# Shaping a nanobody against a Runella response regulator

A tyrosine on one of the target's strands lies at the heart of this site, within reach of two binder loops and surrounded by a mixture of hydrophobic and charged residues. The target is a LytT family two-component response regulator from Runella, possibly just one domain of it, and the binder is a nanobody.

Target sequence: MFRALFLFDQYKMTTQPDTRPLSSDIHLQLGRLHIAIHQIVFLRGCKNYTFCHLTDGQILLLSKTLKYYEQLLARHGFVRPNKSYLLNTNYVLEYTASEIIMCTHECVGISRRKRNRKSDFYTVLQTKIA

Starting nanobody: EVQLVESGGGLVQAGDSLRLSCTASGRTFNILFVAWFRQAPGKEREFVSVILPSDGSTDYADSVRGRFSISADSAKNTVYLQMNSLKPEDTAVYYCAVGKKSPDGVVLIFTDFSHWGQGTQVTVSS

Here is the predicted structure of the unmutated complex.
């Protein structure tokens, strides 16, 4: 529990220019904005729109579907446990067979398809959290 | 030119419900998304909820998720905020605001909105 909160604090965005080279911060263009990937806690799809939830509590409104962002973020430690959520695994607090709990206390269900024995979802999830 | 009028505020007890209304008039065909914000004494306006009337997409601030529900009645040019299980920390002036430009890349923070109603007071006593 405290480990997830500690890691959450590690990923807070700096608001001032860094006088040292940025380490490994990777930025994405989300709509008109350039956002560091570590600032993204999760994305939630709602019909034709996506709501991107950031570490500082702000929410970005985006006009593309969650499927688009799943593909964009595929190599950056994100998992899709159901049709409505795309989660940054750096902010997963814990998970069970049926749900994932984020450090923001969001409780996200794992779809029946992802819980299927033929799915590699739990293997992928465990790999990305480690 | 769009004009927004909030109504439905009042004094209630903790655990009570209220429904706020935001009615738009004037050039309403340009409205692409509608948000509720609130401002408690000594604080900045904070995001509460958003709706995109075209398809009914919604989102909520974490502090109100599960307790508040936003909806739209396009025939009446009105957006509602149903507030259930009210707490003293929900005490604030509630404002509606509109977005007329593409919703892509909008931060749901008060500085990204330019068209506001005058607000309606909600006071929740313990």
């Amino acid at each position: 529990m405290f480990r997830a909160l500690f890691l959450f604090d590690q990923y807070k965005m700096t608001t001032q220019p860094d006088t040292r080279p940025l380490s490994s911060d990777i930025h994405l263009q989300l709509g008109r904005l350039h956002i560091a990937i570590h600032q993204i806690v999760f994305l939630r799809g709602c019909k034709n729109y996506t709501f991107c939830h950031l570490t500082d509590g702000q929410i970005l409104l985006l006009s593309k579907t969650l499927k688009y962002y799943e593909q964009l973020l595929a190599r950056h430690g994100f998992v899709r446990p159901n049709k409505s959520y795309l989660l940054n695994t750096n902010y997963v607090l814990e998970y069970t067979a049926s749900e994932i709990i984020m450090c923001t206390h969001e409780c996200v269900g794992i779809s029946r398809r992802k819980r299927n024995r033929k799915s590699d979802f739990y293997t992928v999830l465990q790999t990305k959290i480690a | 030119e769009v004009q927004l009028v909030e109504s439905g505020g009042g004094l209630v007890q903790a655990g009570d419900s209220l429904r706020l209304s935001c009615t738009a008039s004037g050039r309403t065909f340009n409205i692409l998304f509608v948000a509720w914000f609130r401002q408690a004494p000594g604080k900045e306006r904070e995001f509460v909820s958003v709706i995109l009337p075209s398809d009914g997409s919604t989102d909520y601030a974490d502090s109100v998720r599960g307790r508040f529900s936003i909806s739209a009645d396009s025939a009446k040019n009105t957006v509602y905020l149903q507030m259930n299980s009210l707490k003293p920390e929900d005490t604030a002036v509630y404002y509606c605001a509109v977005g007329k430009k593409s919703p892509d890349g909008v931060v749901l923070i008060f500085t990204d909105f330019s068209h506001w109603g005058q607000g309606t007071q909600v006071t929740v006593s313990s």

Every structure and every verdict on binding here is computed, not measured. Numbering runs sequentially along each chain and follows no antibody scheme.

At the outset, the binder's CDR2 covers target Tyr49 and its neighbours, while CDR3 runs along target residues 58 to 63. Each mutant carries one substitution in the binder and is compared with the current lead, initially the starting nanobody.

## 1. Asp59→Tyr

Would Asp59→Tyr in CDR2 bind better or worse than the current lead? Far worse, the prediction says. The aspartate forms a salt bridge with target Arg44, touches target Phe51 and hydrogen-bonds to target His53. Tyrosine still reaches these residues, but the pose shifts and the salt bridge is gone. Aromatic contact seems a poor replacement for charge.

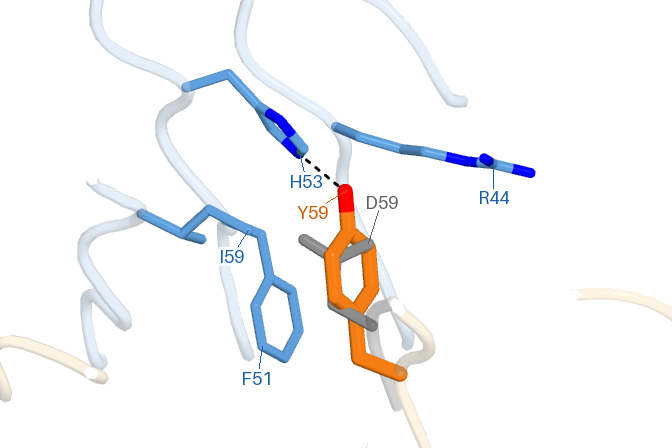
Asp59→Tyr near target Arg44, Phe51 and His53, with the old side chain gray, the new one orange and target residues blue. Dashes in these pictures mark polar contacts in a single prediction; only those that persist from model to model count as bonds in the text.

## 2. Ser57→Asn

Would Ser57→Asn be expected to raise or lower binding? Lower it, and by a lot. This CDR2 serine hydrogen-bonds to the backbone of target Cys46 and nestles against target Tyr49 and Phe51. The mutant yields no reliable pose, so we can only infer that the longer amide does not fit.

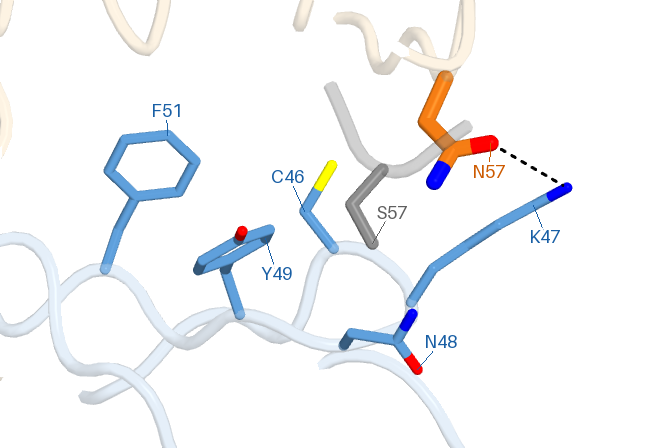
Ser57→Asn near target Cys46, Tyr49 and Phe51.

## 3. Thr58→Asn

In what direction, if any, would Thr58→Asn move binding? In the prediction, it stays about level. This CDR2 residue bonds to target Arg44 through its own backbone, which asparagine does too, probably explaining the tolerance. The pose shifts and trades contacts elsewhere, with no net advantage.

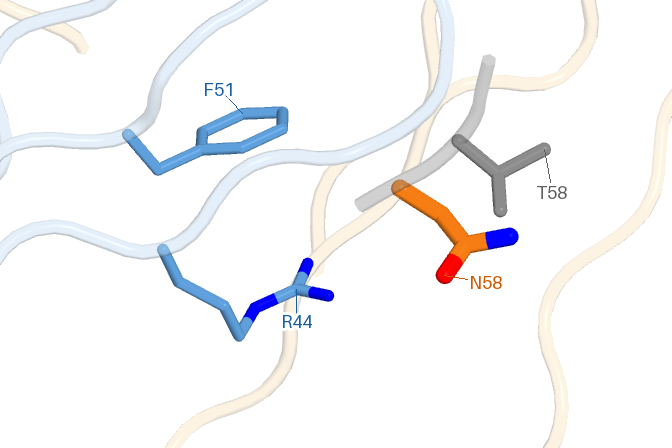
Thr58→Asn near target Arg44 and Phe51.

## 4. Ser57→Pro

What does Ser57→Pro do to affinity? It lowers the predicted affinity. Proline still touches target Cys46 and Tyr49, but it has no donor for serine's hydrogen bond and loses target Phe51. As the pose shifts, binder Asp55 also lets go of target Lys47, suggesting that the disturbance spreads along CDR2.

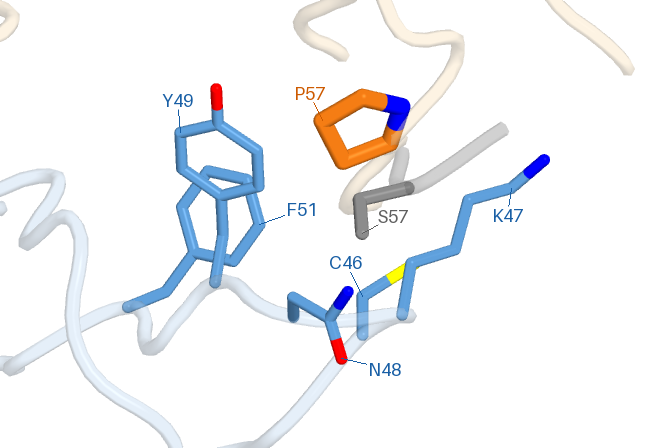
Ser57→Pro near target Cys46, Lys47, Tyr49 and Phe51.

## 5. Ser57→Thr

How does Ser57→Thr affect binding? It impairs binding in the model. Threonine keeps the hydroxyl and the packing, yet the hydrogen bond to target Cys46 disappears, as do those from binder Asp55 to target Asn48. Even an extra methyl group appears to upset a geometry that serine satisfies.

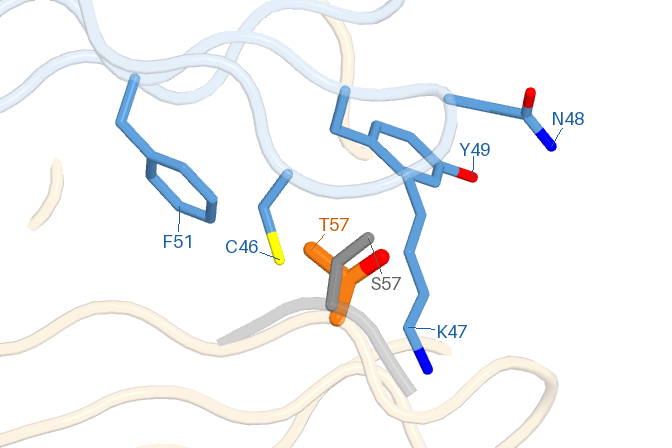
Ser57→Thr near target Cys46, Asn48, Tyr49 and Phe51.

## 6. Asp104→Asn

Would Asp104→Asn bind better or worse than the current lead? It is predicted to bind much worse. This CDR3 aspartate hydrogen-bonds to both the side chain and the backbone of target Ser63. Asparagine has a similar shape, yet no dependable pose emerges, which hints that the carboxylate itself matters.

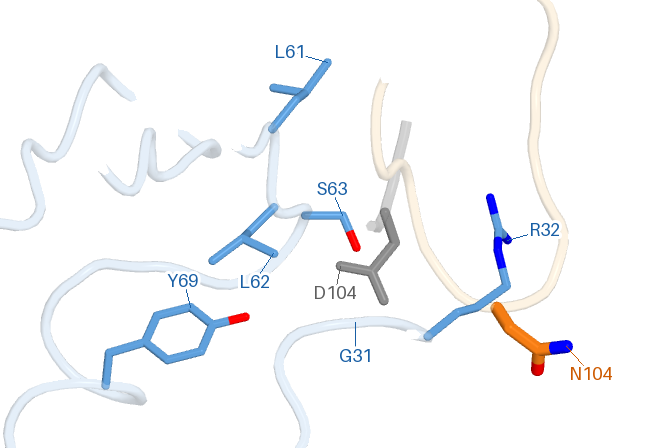
Asp104→Asn laid onto the earlier design's pose, near target Gly31, Arg32 and Ser63.

## 7. Gly56→Asp

Should we expect Gly56→Asp to raise or lower binding? Neither; it would likely change little. This CDR2 glycine only grazes target Lys47. An aspartate might pair with a lysine, but this one makes no lasting target contact. Opposite charges nearby do not guarantee a salt bridge, and the current lead stands.

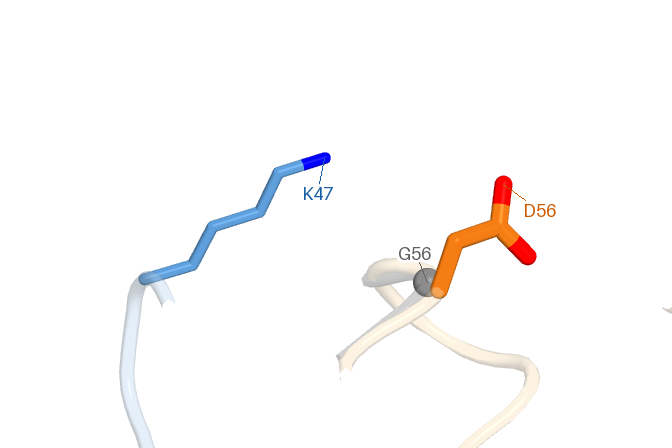
Gly56→Asp near target Lys47.

## 8. Leu52→Phe

Which way, if at all, would Leu52→Phe move binding? Steeply downward, by prediction. This CDR2 leucine rests against target Tyr49, Phe51 and Leu61. Phenylalanine is also hydrophobic, but the model cannot place the mutant with confidence. The ring is plausibly too bulky for the space.

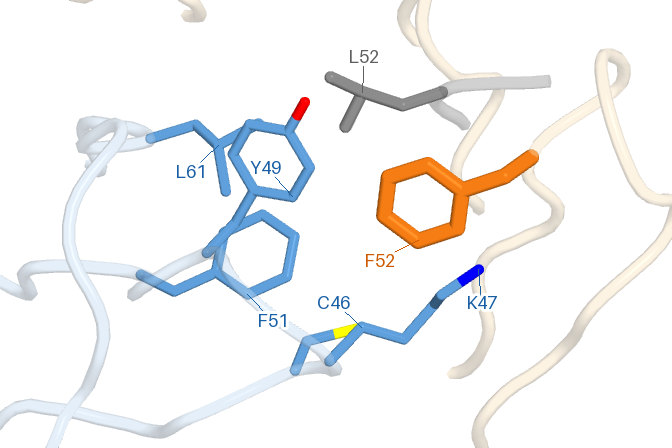
Leu52→Phe near target Tyr49, Phe51 and Leu61.

## 9. Asp59→Phe

What does Asp59→Phe do to affinity? The computed affinity falls sharply. Phenylalanine can supply neither the salt bridge to target Arg44 nor the hydrogen bond to target His53, and no trustworthy pose results. As with tyrosine, the missing charge is a likely cause, though bulk may contribute.

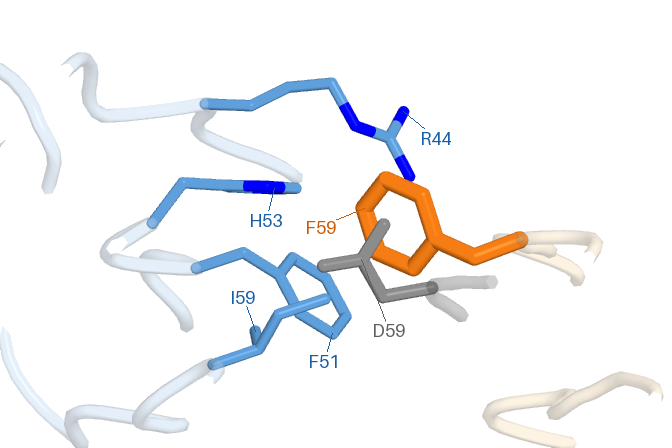
Asp59→Phe near target Arg44, Phe51 and His53.

## 10. Asp55→Asn

How does Asp55→Asn affect binding? It severely impairs predicted binding. In CDR2, the aspartate hydrogen-bonds to target Asn48 and lies against target Lys47 and Tyr49. Asparagine keeps only the Lys47 contacts, including a bond from its own backbone, and the pose shifts. Replacing an acceptor oxygen with a donor group probably spoils the match to Asn48.

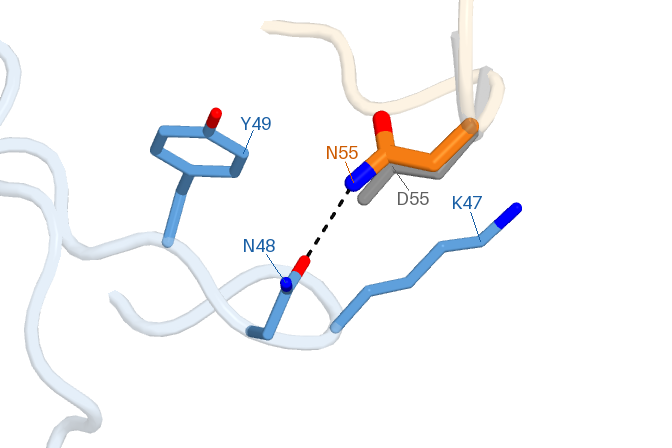
Asp55→Asn near target Lys47, Asn48 and Tyr49, with the old binder laid onto the new pose.

## 11. Val106→Asp

Would Val106→Asp bind better or worse than the current lead? Far worse, according to the model. This CDR3 valine pairs backbone to backbone with target Leu61, and the mutant has no reliable pose. Aspartate could in principle keep that bond, but it favors strands less than valine does and brings charge to a hydrophobic region. Either may be responsible.

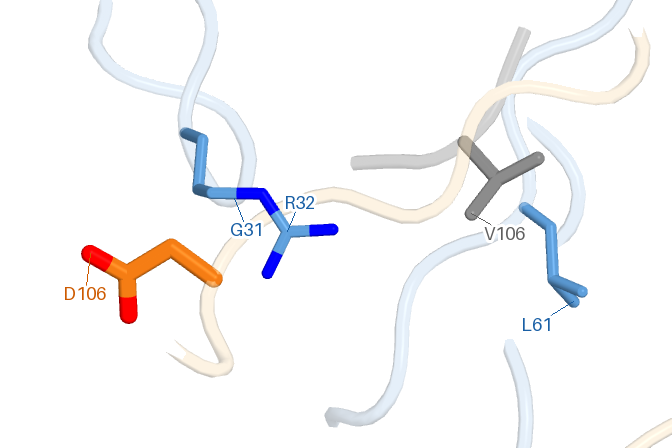
Val106→Asp laid onto the earlier design's pose, near target Gly31, Arg32 and Leu61.

## 12. Gly105→Asn

Would Gly105→Asn be expected to raise or lower binding? Lower it, most likely. This CDR3 glycine also forms a backbone hydrogen bond with target Leu61. In the shifted pose, asparagine merely brushes target Leu61, Leu62 and Ser63. The loop may need glycine's flexibility to approach so closely.

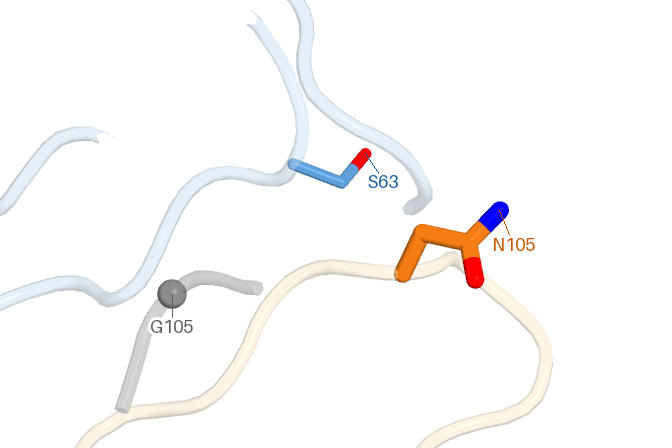
Gly105→Asn near target Ser63, with the old binder laid onto the new pose.

## 13. Leu108→Tyr

In what direction, if any, would Leu108→Tyr move binding? The prediction drops a long way. This CDR3 leucine leans against target Ile59 and pairs with its backbone. With tyrosine, no convincing pose is found. The large ring may be hard to accommodate beside the target strand.

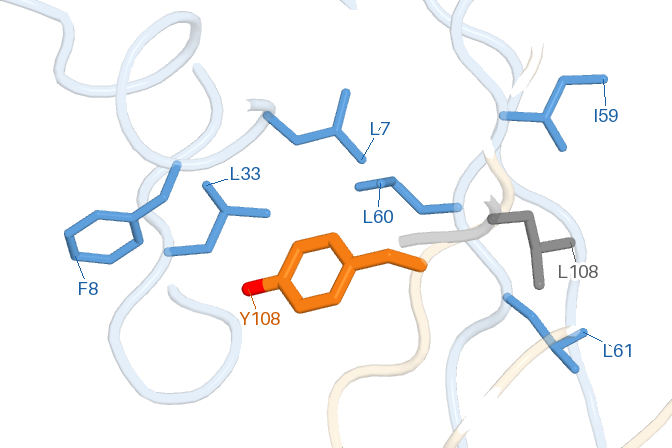
Leu108→Tyr near target Ile59, Leu60 and Leu61.

## 14. Leu108→Ile

What does Leu108→Ile do to affinity? It greatly lowers the predicted affinity. Isoleucine matches leucine's size and hydrophobicity, yet the model offers no secure counterpart to leucine's hold on target Ile59. Branching next to the backbone might interfere, but the contacts do not explain so large a loss.

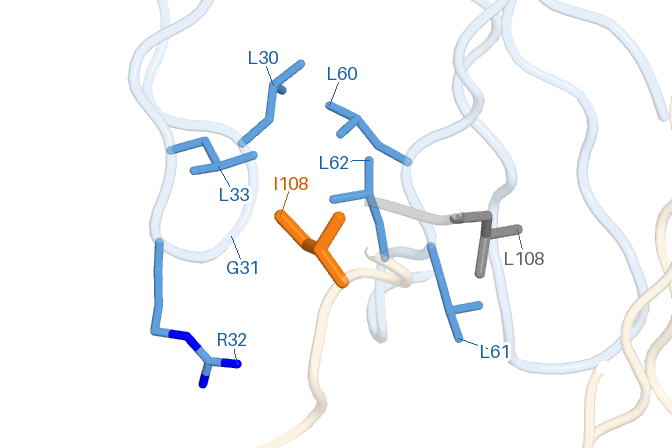
Leu108→Ile laid onto the earlier design's pose, near target Leu33, Leu60 and Leu61.

## 15. Asp59→Gly

How does Asp59→Gly affect binding? Modelled binding suffers badly. Glycine removes the side chain that engages target Arg44, Phe51 and His53, and the pose becomes uncertain. Since both large and tiny replacements fare poorly, crowding cannot be the whole story. Loss of the carboxylate is the common thread.

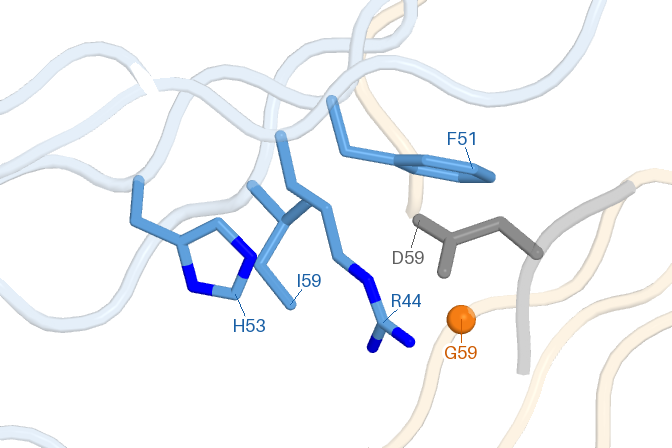
Asp59→Gly near target Arg44, Phe51 and His53.

## 16. Leu108→Ala

Would Leu108→Ala bind better or worse than the current lead? Worse, the model predicts. The pose shifts, leucine's packing and backbone bond with target Ile59 vanish, and alanine only skims target Gln58, Ile59 and Leu60. It seems to offer too little in return.

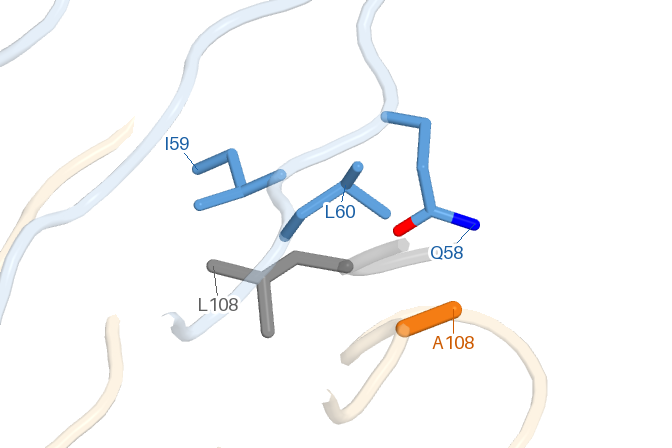
Leu108→Ala near target Gln58, Ile59 and Leu60, with the old binder laid onto the new pose.

## 17. Leu108→Asn

Would Leu108→Asn be expected to raise or lower binding? Raise it, most likely, and this mutant becomes the current lead. Asparagine gives up target Ile59 but hydrogen-bonds to target Gln58 and rests against target Leu60. In the shifted pose, binder Leu32 reaches target Leu61, and binder Asp104 reaches target Gly31 and Arg32. The alanine mutant gains those contacts too, so the amide's bond to Gln58 is the likelier source of the advantage.

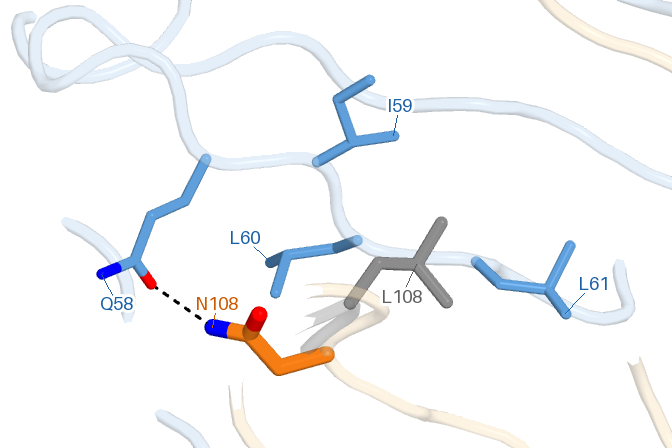
Leu108→Asn near target Gln58, Ile59 and Leu60.

## 18. Leu52→Val

With Asn108 in place, which way, if at all, would Leu52→Val move binding? Upward, in the prediction, so this substitution is kept as well. Valine retains target Tyr49 and Leu61 but loses target Phe51. Binder Ser57 gains contact with target Tyr49 and binder Val107 with target Leu61, while binder Thr58 loses its bond to target Arg44. A smaller side chain may let its neighbours settle closer, consistent with phenylalanine's poor showing.

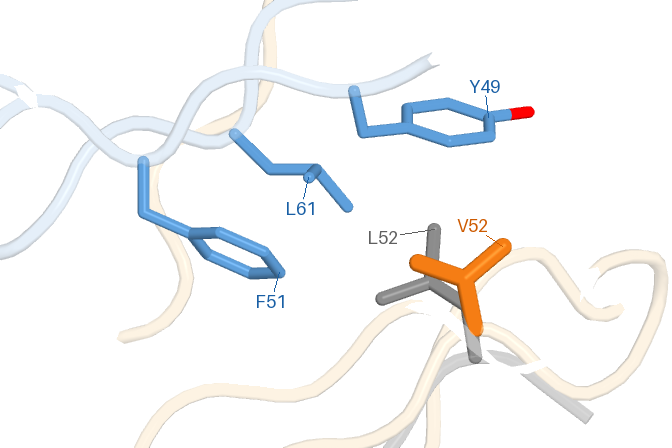
Leu52→Val near target Tyr49, Phe51 and Leu61.

## The resulting design

The best design overall carries Leu108→Asn and Leu52→Val. It is predicted to bind far better than the starting nanobody, and its interface is modelled with confidence.

Final nanobody: EVQLVESGGGLVQAGDSLRLSCTASGRTFNILFVAWFRQAPGKEREFVSVIVPSDGSTDYADSVRGRFSISADSAKNTVYLQMNSLKPEDTAVYYCAVGKKSPDGVVNIFTDFSHWGQGTQVTVSS

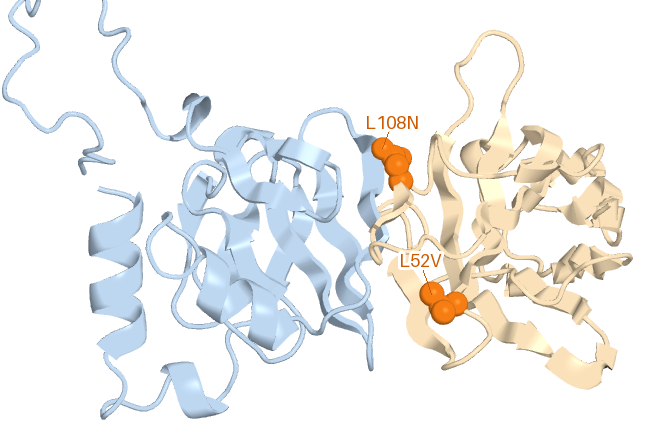
The whole final complex, with the target pale blue, the binder pale orange and the side chains that differ from the start as orange spheres.

## What this target wants from a binder

In CDR2, the predictions favor precise polar contacts: Asp59 for target Arg44 and His53, Asp55 for target Asn48, and a small Ser57 for the backbone of target Cys46. Between binder and target Tyr49 and Leu61, they favor a compact hydrophobic residue, Val52. Binder positions 56 and 58 each tolerate the one change tried.

In CDR3, they favor a backbone that pairs with the target strand. That pairing has slid from its starting register, so binder Gly105, Val107 and Ile109 now bond to target Ser63, Leu61 and Ile59, respectively. Around it, binder Asp104 forms a salt bridge with target Arg32, Val106 lies against target Leu30 and Leu62, and Asn108 offers an amide to target Gln58.

The predictions argue against neutralizing binder Asp55, Asp59 or Asp104, placing aromatic rings at binder positions 52 or 108, enlarging Ser57 or Gly105, and making Val106 acidic. These warnings come from mutants of the starting design, so they are less certain for the rearranged CDR3. Even modest swaps, such as serine to threonine or leucine to isoleucine, can lower predicted binding at this site.